# Side-chain choices in a minibinder against a GNAT acetyltransferase

The target is an acetyltransferase (GNAT) family protein from Paenibacillus.

Target sequence: MNRVLEQYENKYDYMYLFANESVLDFYPKFGFKPVEEHLFSMDYTAKKRSVPADIRKLDVTNTEDVRLLSTFASERRPVSQHFATAQTKGILMFYCLNVFSHDIYYLEKENVIVVYQKEGNTINLFDVISLNEIHMTDILHQITDEDTQEITFHFTPDPVENMMLKSTITNEGLFVKPHGEKLYPVHVKHPITSIA

Starting binder sequence: SLRGLSIDELEEYALKLAIDYGIEDHGLKNPRLINKKRFSVDNLYLFIFEFEDDTDDDIYIIIVVFDFDPDPNSDDVDIEVNFYRRPN

Predicted structure:
């Protein structure tokens, strides 16, 4: 899959794109610089819940569920204080409705929408869509079960108290172009729901 | 005014935007529409267009989003156009 992210140049501290290997020499000539990206994960040991999880799977064919999703997409806070994209409603709605249409859950108590898949003993967490501060420990407690042994984050997570994050370098062809004197953060992963 | 268009008329307008964007901004040569989807809720309209192009065998996906102001008397609309490519 080739990815090109071009539409937000004038609104952000930097512009970025994903390029395949065959064009890696091309973009530096236009002020783009290659950057290293990381995939974050952590080992997880699920705790037994004293009450049932308060989680509802959203149905993308249900108008009220999609309205809820659309409202959250419009009003969300960035998923991470370290790194996240701010203007991704169209892309987020595309991913939710067409890529992750069966993977969207509403956590009633926490009042957040979570996009995730279980893959064996691993939870692949793609996005956390919240109007308020994100409390990752509580969210993970709701979405995991006794079989869960690992969480993989498809975005840059904030540090989670008492949780050890691991990272591996990914070769996704990420390039960035600084806007002014701003520097691109190191040791980050673009949210998968923001990649055009 | 775009607010006065039917969803079919808005889709036709969105398709023109998608084709122009693919050619002018991403260098598509002769995009040919092979699939389309649409979705709407309240003031949000999302149109997904898939194209083949003479450039290669990839599928090009262009997404046009209209987000109209909740005030029905306002002509304000946020328009977003996004470009993807994927292997066929």
């Amino acid at each position: 899959m080739n990815r090109v992210l071009e539409q937000y140049e004038n609104k952000y501290d930097y512009m970025y794109l994903f390029a395949n290997e065959s064009v890696l020499d091309f973009y530096p000539k236009f002020g783009f610089k290659p950057v290293e990206e990381h995939l974050f994960s952590m080992d997880y040991t699920a705790k037994k819940r004293s009450v049932p999880a308060d989680i509802r799977k959203l149905d993308v064919t249900n108008t009220e569920d999609v309205r809820l999703l659309s409202t959250f997409a419009s009003e969300r806070r960035p998923v991470s204080q370290h790194f996240a994209t701010a203007q991704t409603k169209g892309i987020l709605m595309f991913y939710c409705l067409n890529v992750f249409s069966h993977d969207i859950y509403y956590l009633e108590k926490e009042n957040v929408i979570v996009v995730y898949q279980k893959e064996g003993n691993t939870i692949n967490l793609f996005d956390v869509i919240s109007l308020n501060e994100i409390h990752m420990t509580d969210i993970l407690h709701q979405i995991t079960d006794e079989d869960t042994q690992e969480i993989t984050f498809h975005f840059t997570p904030d540090p989670v108290e008492n949780m050890m994050l691991k990272s591996t370098i990914t070769n996704e062809g990420l390039f960035v172009k600084p806007h002014g004197e701003k520097l691109y953060p190191v040791h980050v992963k673009h949210p998968i729901t923001s990649i055009a | 005014s775009l607010r006065g268009l039917s969803i079919d008329e808005l889709e036709e307008y969105a398709l023109k935007l998608a084709i122009d964007y693919g050619i002018e901004d991403h260098g598509l040569k002769n995009p040919r529409l092979i699939n389309k989807k649409r979705f709407s809720v309240d003031n949000l309209y999302l149109f997904i267009f898939e194209f083949e192009d003479d450039t290669d065998d990839d599928i090009y996906i262009i997404i046009v989003v209209f987000d109209f102001d909740p005030d029905p008397n306002s002509d304000d609309v946020d328009i977003e156009v996004n470009f993807y490519r994927r292997p066929n």

Every structure and binding effect described here is predicted by computation rather than measured.

## Binder strands 1 and 2

Binder L46, on strand 2, lightly brushes target G90, M93 and F94. What happens when L46V shortens it?

Predicted binding is reduced, and the starting design remains the current lead. The model cannot place the variant on the target with confidence. Valine is still nonpolar, but it may not reach a surface that even leucine only grazes.

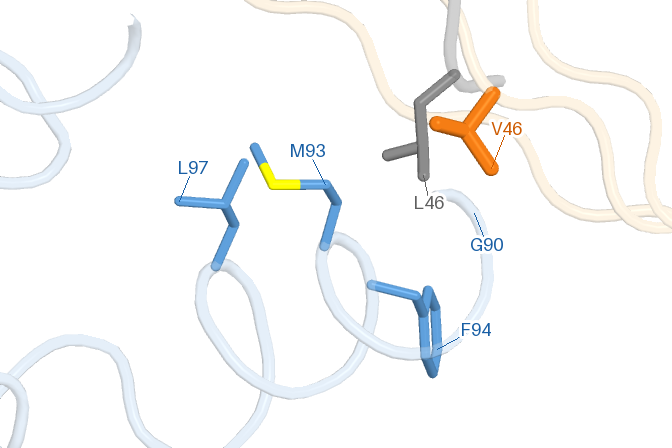
L46V is shown near target G90, M93, F94 and L97, with the old side chain in gray, the new one in orange and target residues in blue. The close-ups each come from a single predicted structure, whose polar contacts are dashed; the description keeps to bonds found in a majority of the models.

On strand 1, binder K37 forms a hydrogen bond with target N98. How does K37M, a substitution of similar length, compare with the current lead?

It comes out far behind in the prediction, with no reliable bound arrangement. Methionine lacks the charged amino group that donates the hydrogen bond, which suggests that lysine's polar tip matters here.

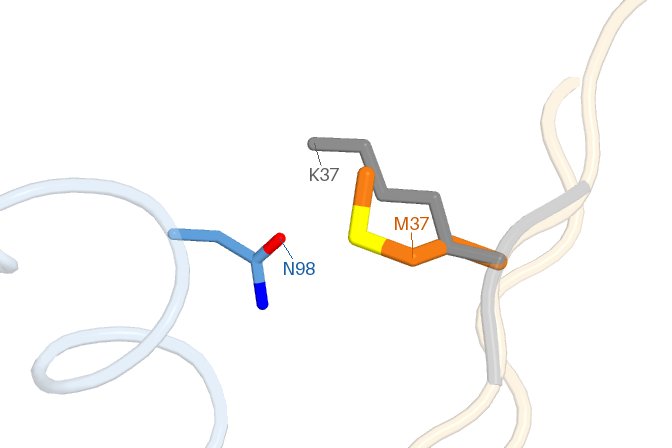
K37M is shown beside target N98, with the variant laid onto the earlier design's pose.

L46E puts a carboxylate where the binder's leucine skims target G90, M93 and F94. What is the predicted effect?

The effect is strongly negative, and the variant has no well-defined placement. A likely reason is that glutamate would have to shed water against a nonpolar patch that offers no compensating charge. Charge appears to cost more here than the shortening to valine does.

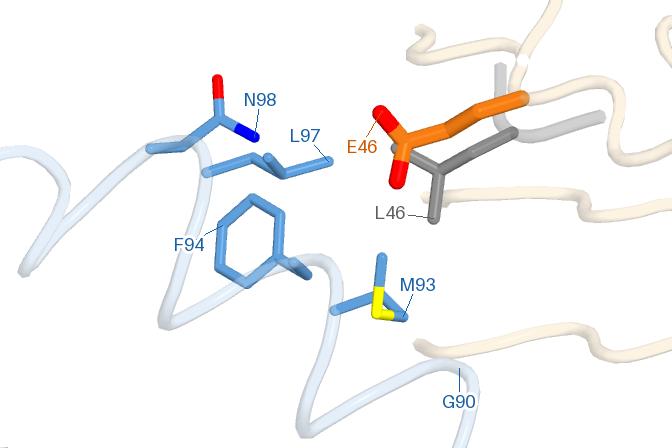
L46E is overlaid on the earlier design's pose, near target G90, M93, F94, L97 and N98.

K37H offers an imidazole ring in place of the binder amino group that bonds to target N98. How does this round go?

The variant is less likely to bind, by the model, so the starting design is kept. Its position is too uncertain for contacts to be assigned. Histidine can form hydrogen bonds, which may explain why it costs less than methionine, but it is shorter than lysine and usually uncharged.

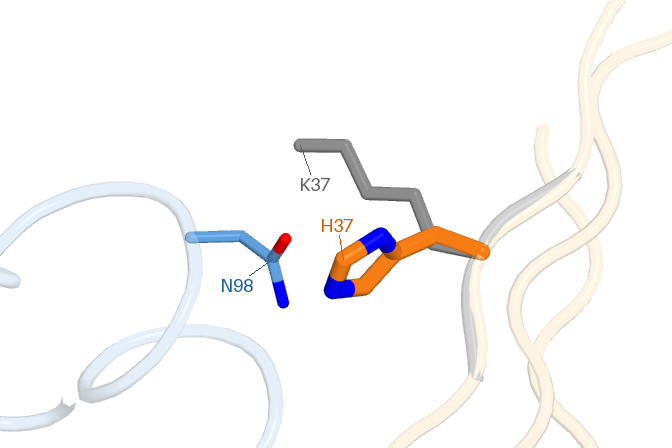
K37H appears next to target N98, superimposed on the earlier design's pose.

## Around target F94 and Y95

Binder Y84, on strand 5, rests against target F94, Y95 and A196. What follows when Y84F removes its hydroxyl group?

Predicted binding is improved, and the Y84F variant becomes the current lead. The ring meets the same three target residues, while the binder shifts on the target. The contacts alone do not explain the gain, though a ring with no hydroxyl to keep solvated may settle more easily into this largely nonpolar site.

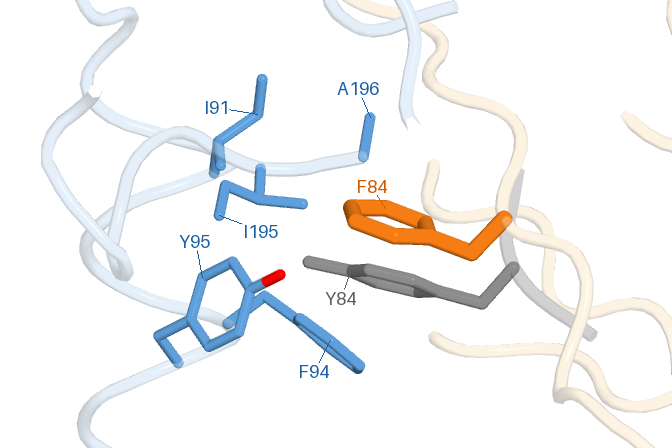
Y84F is shown among target I91, F94, Y95, I195 and A196.

Binder I63, on strand 3, also lies against target F94. How does the current lead respond to I63K?

The substitution is predicted to be severely damaging and is dropped. No dependable complex emerges. Lysine is longer than isoleucine and charged, and both features probably fit poorly in the nonpolar space beside the target's ring.

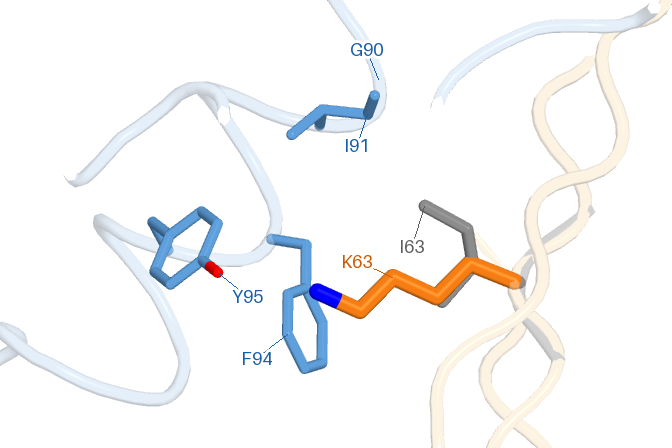
I63K is laid onto the earlier design's pose, with target G90, I91, F94 and Y95.

## Strand 4 and the binder's periphery

Binder D25 sits in helix 1 and makes no lasting contact with the target. Does lengthening it through D25E matter?

Predicted binding is essentially unchanged, and the current lead keeps D25. Glutamate finds no consistent partner either, so an extra methylene with the same charge presumably has little to act on.

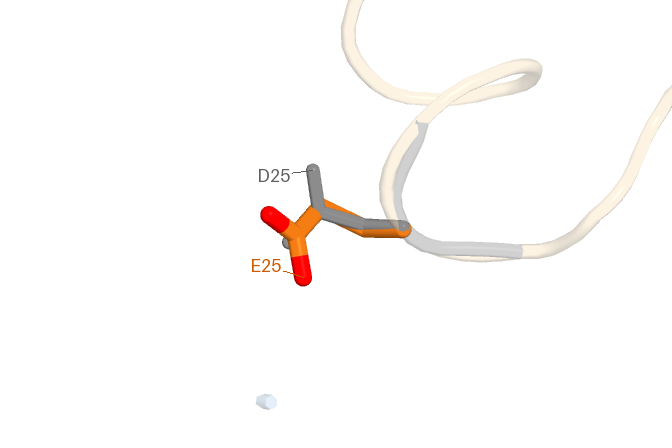
D25E is shown with the old binder laid onto the new pose and no target residue close enough to draw.

From strand 4, binder E80 makes a hydrogen bond to the backbone of target G90. What does the model make of E80Y?

This variant falls far behind the current lead in the prediction and cannot be confidently positioned. Glycine has no side chain, allowing a close approach to the target backbone, and a broad, rigid tyrosine may not fit where a flexible glutamate does.

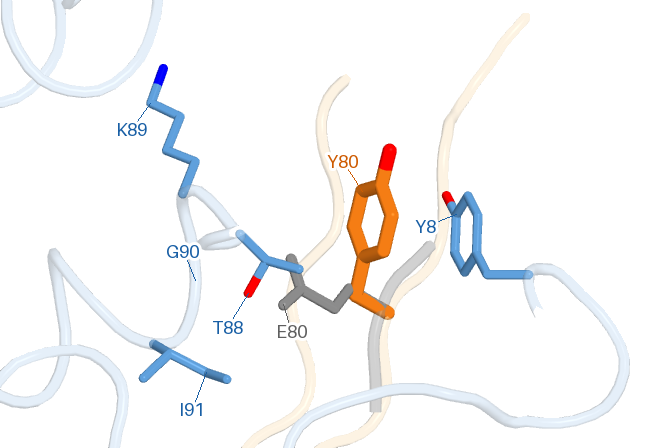
E80Y is superimposed on the earlier design's pose, near target Y8, T88, K89, G90 and I91.

E80D retains the binder carboxylate that reaches the backbone of target G90, on a chain one carbon shorter. How does it fare?

The predicted effect is negative, though less so than with tyrosine, and E80 stays. Aspartate holds no steady contact with the target. Charge alone is evidently not enough, and side-chain length probably matters.

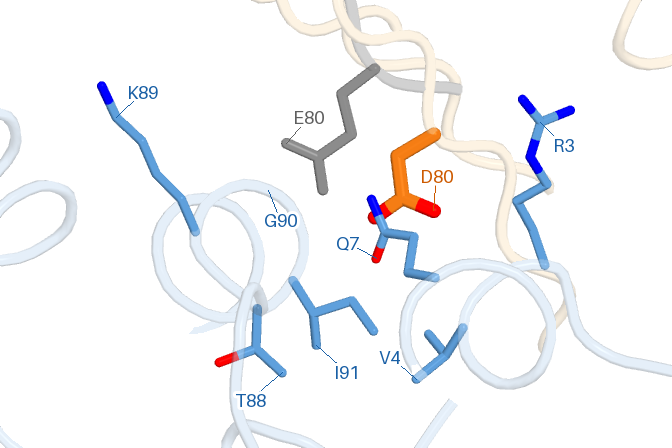
E80D is shown with target R3, V4, Q7 and T88 through I91.

Binder N88, in the loop that ends the chain, has no regular partner on the target. What comes of N88H?

It is predicted to be tolerated, without a clear gain, and is not carried forward. Histidine also stays unengaged, as might be expected of a terminal residue away from the interface.

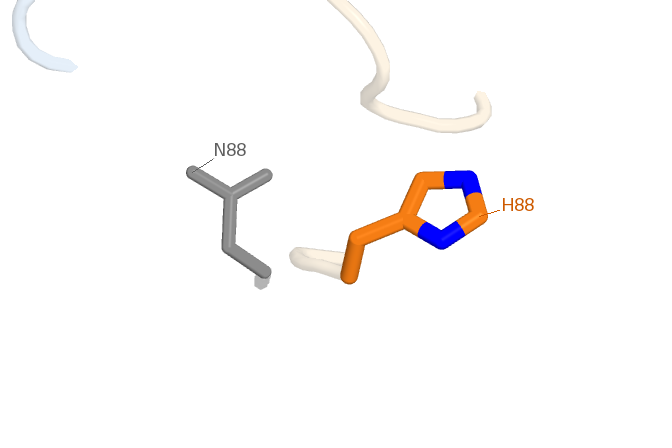
N88H is shown with the old binder overlaid on the new pose and no target residue within drawing range.

## The sheet opposite target T88 to F94

I63P replaces the binder isoleucine that contacts target F94 with a proline, within strand 3. Which way does the prediction move?

Predicted binding is greatly improved, and I63P joins Y84F in the current lead. Proline keeps the contact with target F94, and binder L46 now meets target L97. Proline often disrupts strands because it lacks a backbone NH, but it is also compact and can sit well against an aromatic face. A smaller nonpolar residue may let the sheet fit the target more closely.

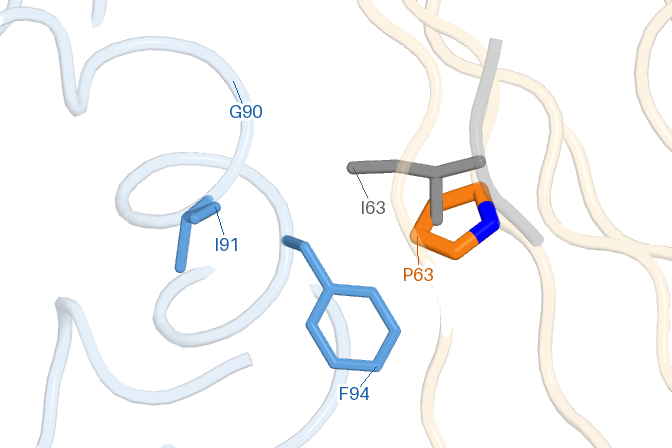
I63P is shown facing target G90, I91 and F94.

In the current lead, binder L44 on strand 2 touches target M93. What does the larger, aromatic side chain of L44F do?

The substitution is predicted to be advantageous and is added to the current lead. F44 lies against both K89 and M93 of the target, so its ring plausibly covers the hydrocarbon stretch of the lysine as well as the methionine.

Other contacts move too. Binder E80 gains a hydrogen bond and close contact with target T88, and it loses its packing against target G90 while keeping the backbone hydrogen bond. Binder L46 loses its contact with target L97. The improvement may therefore reflect a wider adjustment as well as the ring's own contacts.

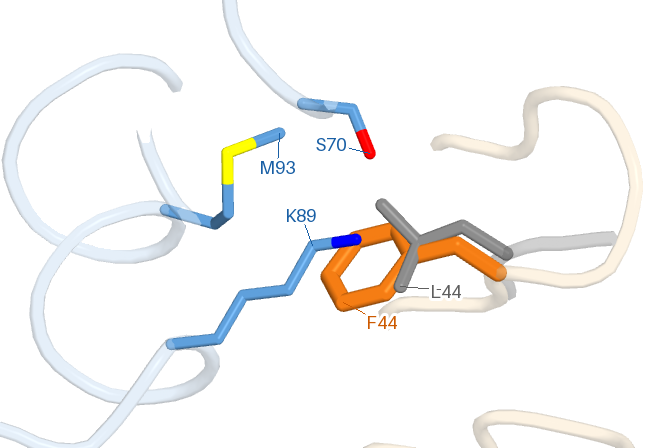
L44F is shown beside target S70, K89 and M93.

Binder E80 now nestles against target T88 and forms hydrogen bonds with it and with the backbone of target G90. What happens when E80Q turns the acid into an amide?

The two designs come out about level in the prediction, and E80 is retained. Glutamine only grazes target G90, without either hydrogen bond, while binder L46 gains a contact with target F94. Neither the charge nor those bonds seem essential in this design, although the new contact could offset their loss. Taken with tyrosine and aspartate, glutamine points to a preference for a flexible polar side chain of glutamate's length.

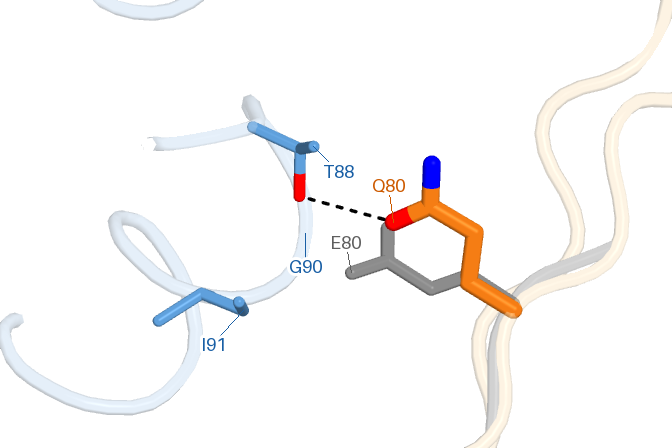
E80Q is shown near target T88, G90 and I91.

## Near target N20, K89 and F94

Binder R85, on strand 5, has a glancing contact with target N20. How does exchanging its charge for a nonpolar group, in R85L, affect the design?

The variant is about as likely to bind, by the model, and is not adopted. Leucine makes a similarly faint contact with target N20. That contact is probably too marginal for its chemistry to count.

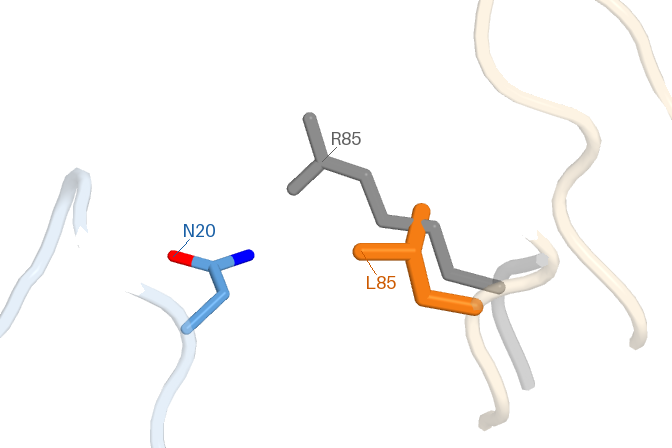
R85L is shown next to target N20.

Binder F44 spans target K89 and M93. What is the result of F44D, which brings a negative charge near that lysine?

Predicted binding is sharply reduced, so the current lead keeps F44. Aspartate does form a salt bridge with target K89 and a hydrogen bond with target S70, but the contact with target M93 disappears. Polar interactions must compete with water, and these apparently cannot repay the nonpolar surface that the ring covers.

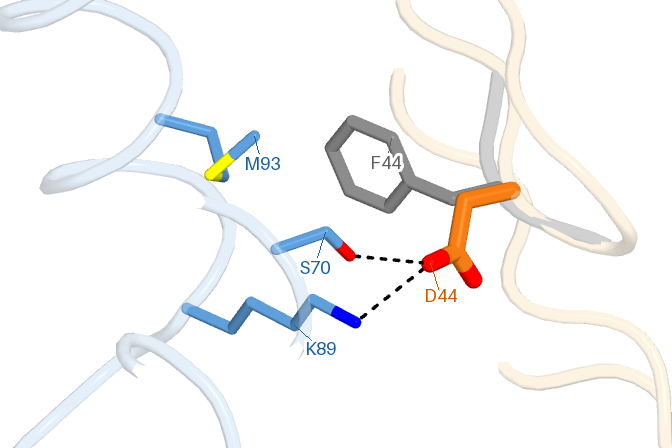
F44D is shown with target S70, K89 and M93.

Binder P63 sits against target F94. How does P63V, which installs a common strand residue, compare?

The predicted effect is roughly neutral, and P63 stays. Valine preserves the contact with target F94. Elsewhere, binder L46 meets target M93, and binder H26 touches target M1 and forms a hydrogen bond to its backbone, all without a clear net benefit. Since valine can stand in for proline, the earlier gain over isoleucine probably owes more to smaller size than to proline's unusual backbone.

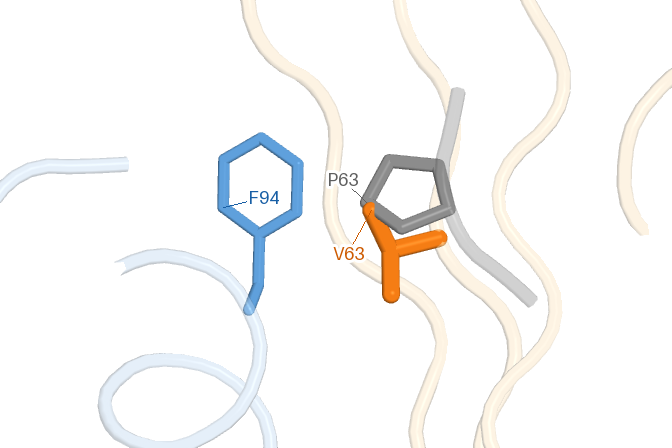
P63V is shown against target F94.

## The whole interface

The best design overall carries L44F, I63P and Y84F. It comes out far ahead of the starting design in the prediction, and its interface is modelled with confidence.

Final binder sequence: SLRGLSIDELEEYALKLAIDYGIEDHGLKNPRLINKKRFSVDNFYLFIFEFEDDTDDDIYIIPVVFDFDPDPNSDDVDIEVNFFRRPN

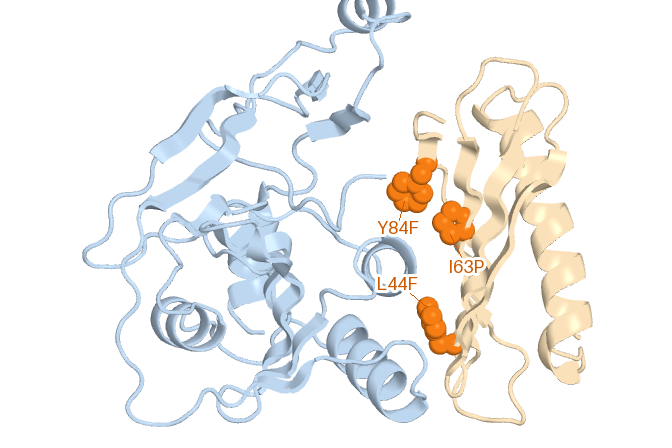
The final complex is shown with the target in pale blue, the binder in pale orange and the side chains that differ from the start as orange spheres.

The predictions favor a binder sheet that presents a closely fitted nonpolar face to the target helix around F94. Binder I48, I61, P63 and F84 all meet that ring. Position 63 does best with a compact nonpolar residue, proline or valine. Phenylalanine is preferred to tyrosine at 84, and to leucine at 44, where it covers target K89 and M93. At binder position 46, leucine is favored over valine and glutamate despite its light contacts.

Around this core, the model prefers polar side chains with enough reach: lysine at binder position 37 for target N98, and glutamate or glutamine at 80 near target T88 and G90. The final interface also pairs binder F39 with target L97, binder V41 with target V66 and R67, binder N82 with target I91, and binder D42 with target R67 in a salt bridge. These positions, like 48 and 61, are untested.

The predictions argue against glutamate at binder position 46, lysine at 63 and aspartate at 44, even though the last makes a salt bridge. They also disfavor methionine or histidine at 37 and a shorter or much bulkier residue at 80. The substitutions tried at 25, 85 and 88 make little difference, so the predicted gains lie in matching the size and shape of nonpolar side chains to the target helix.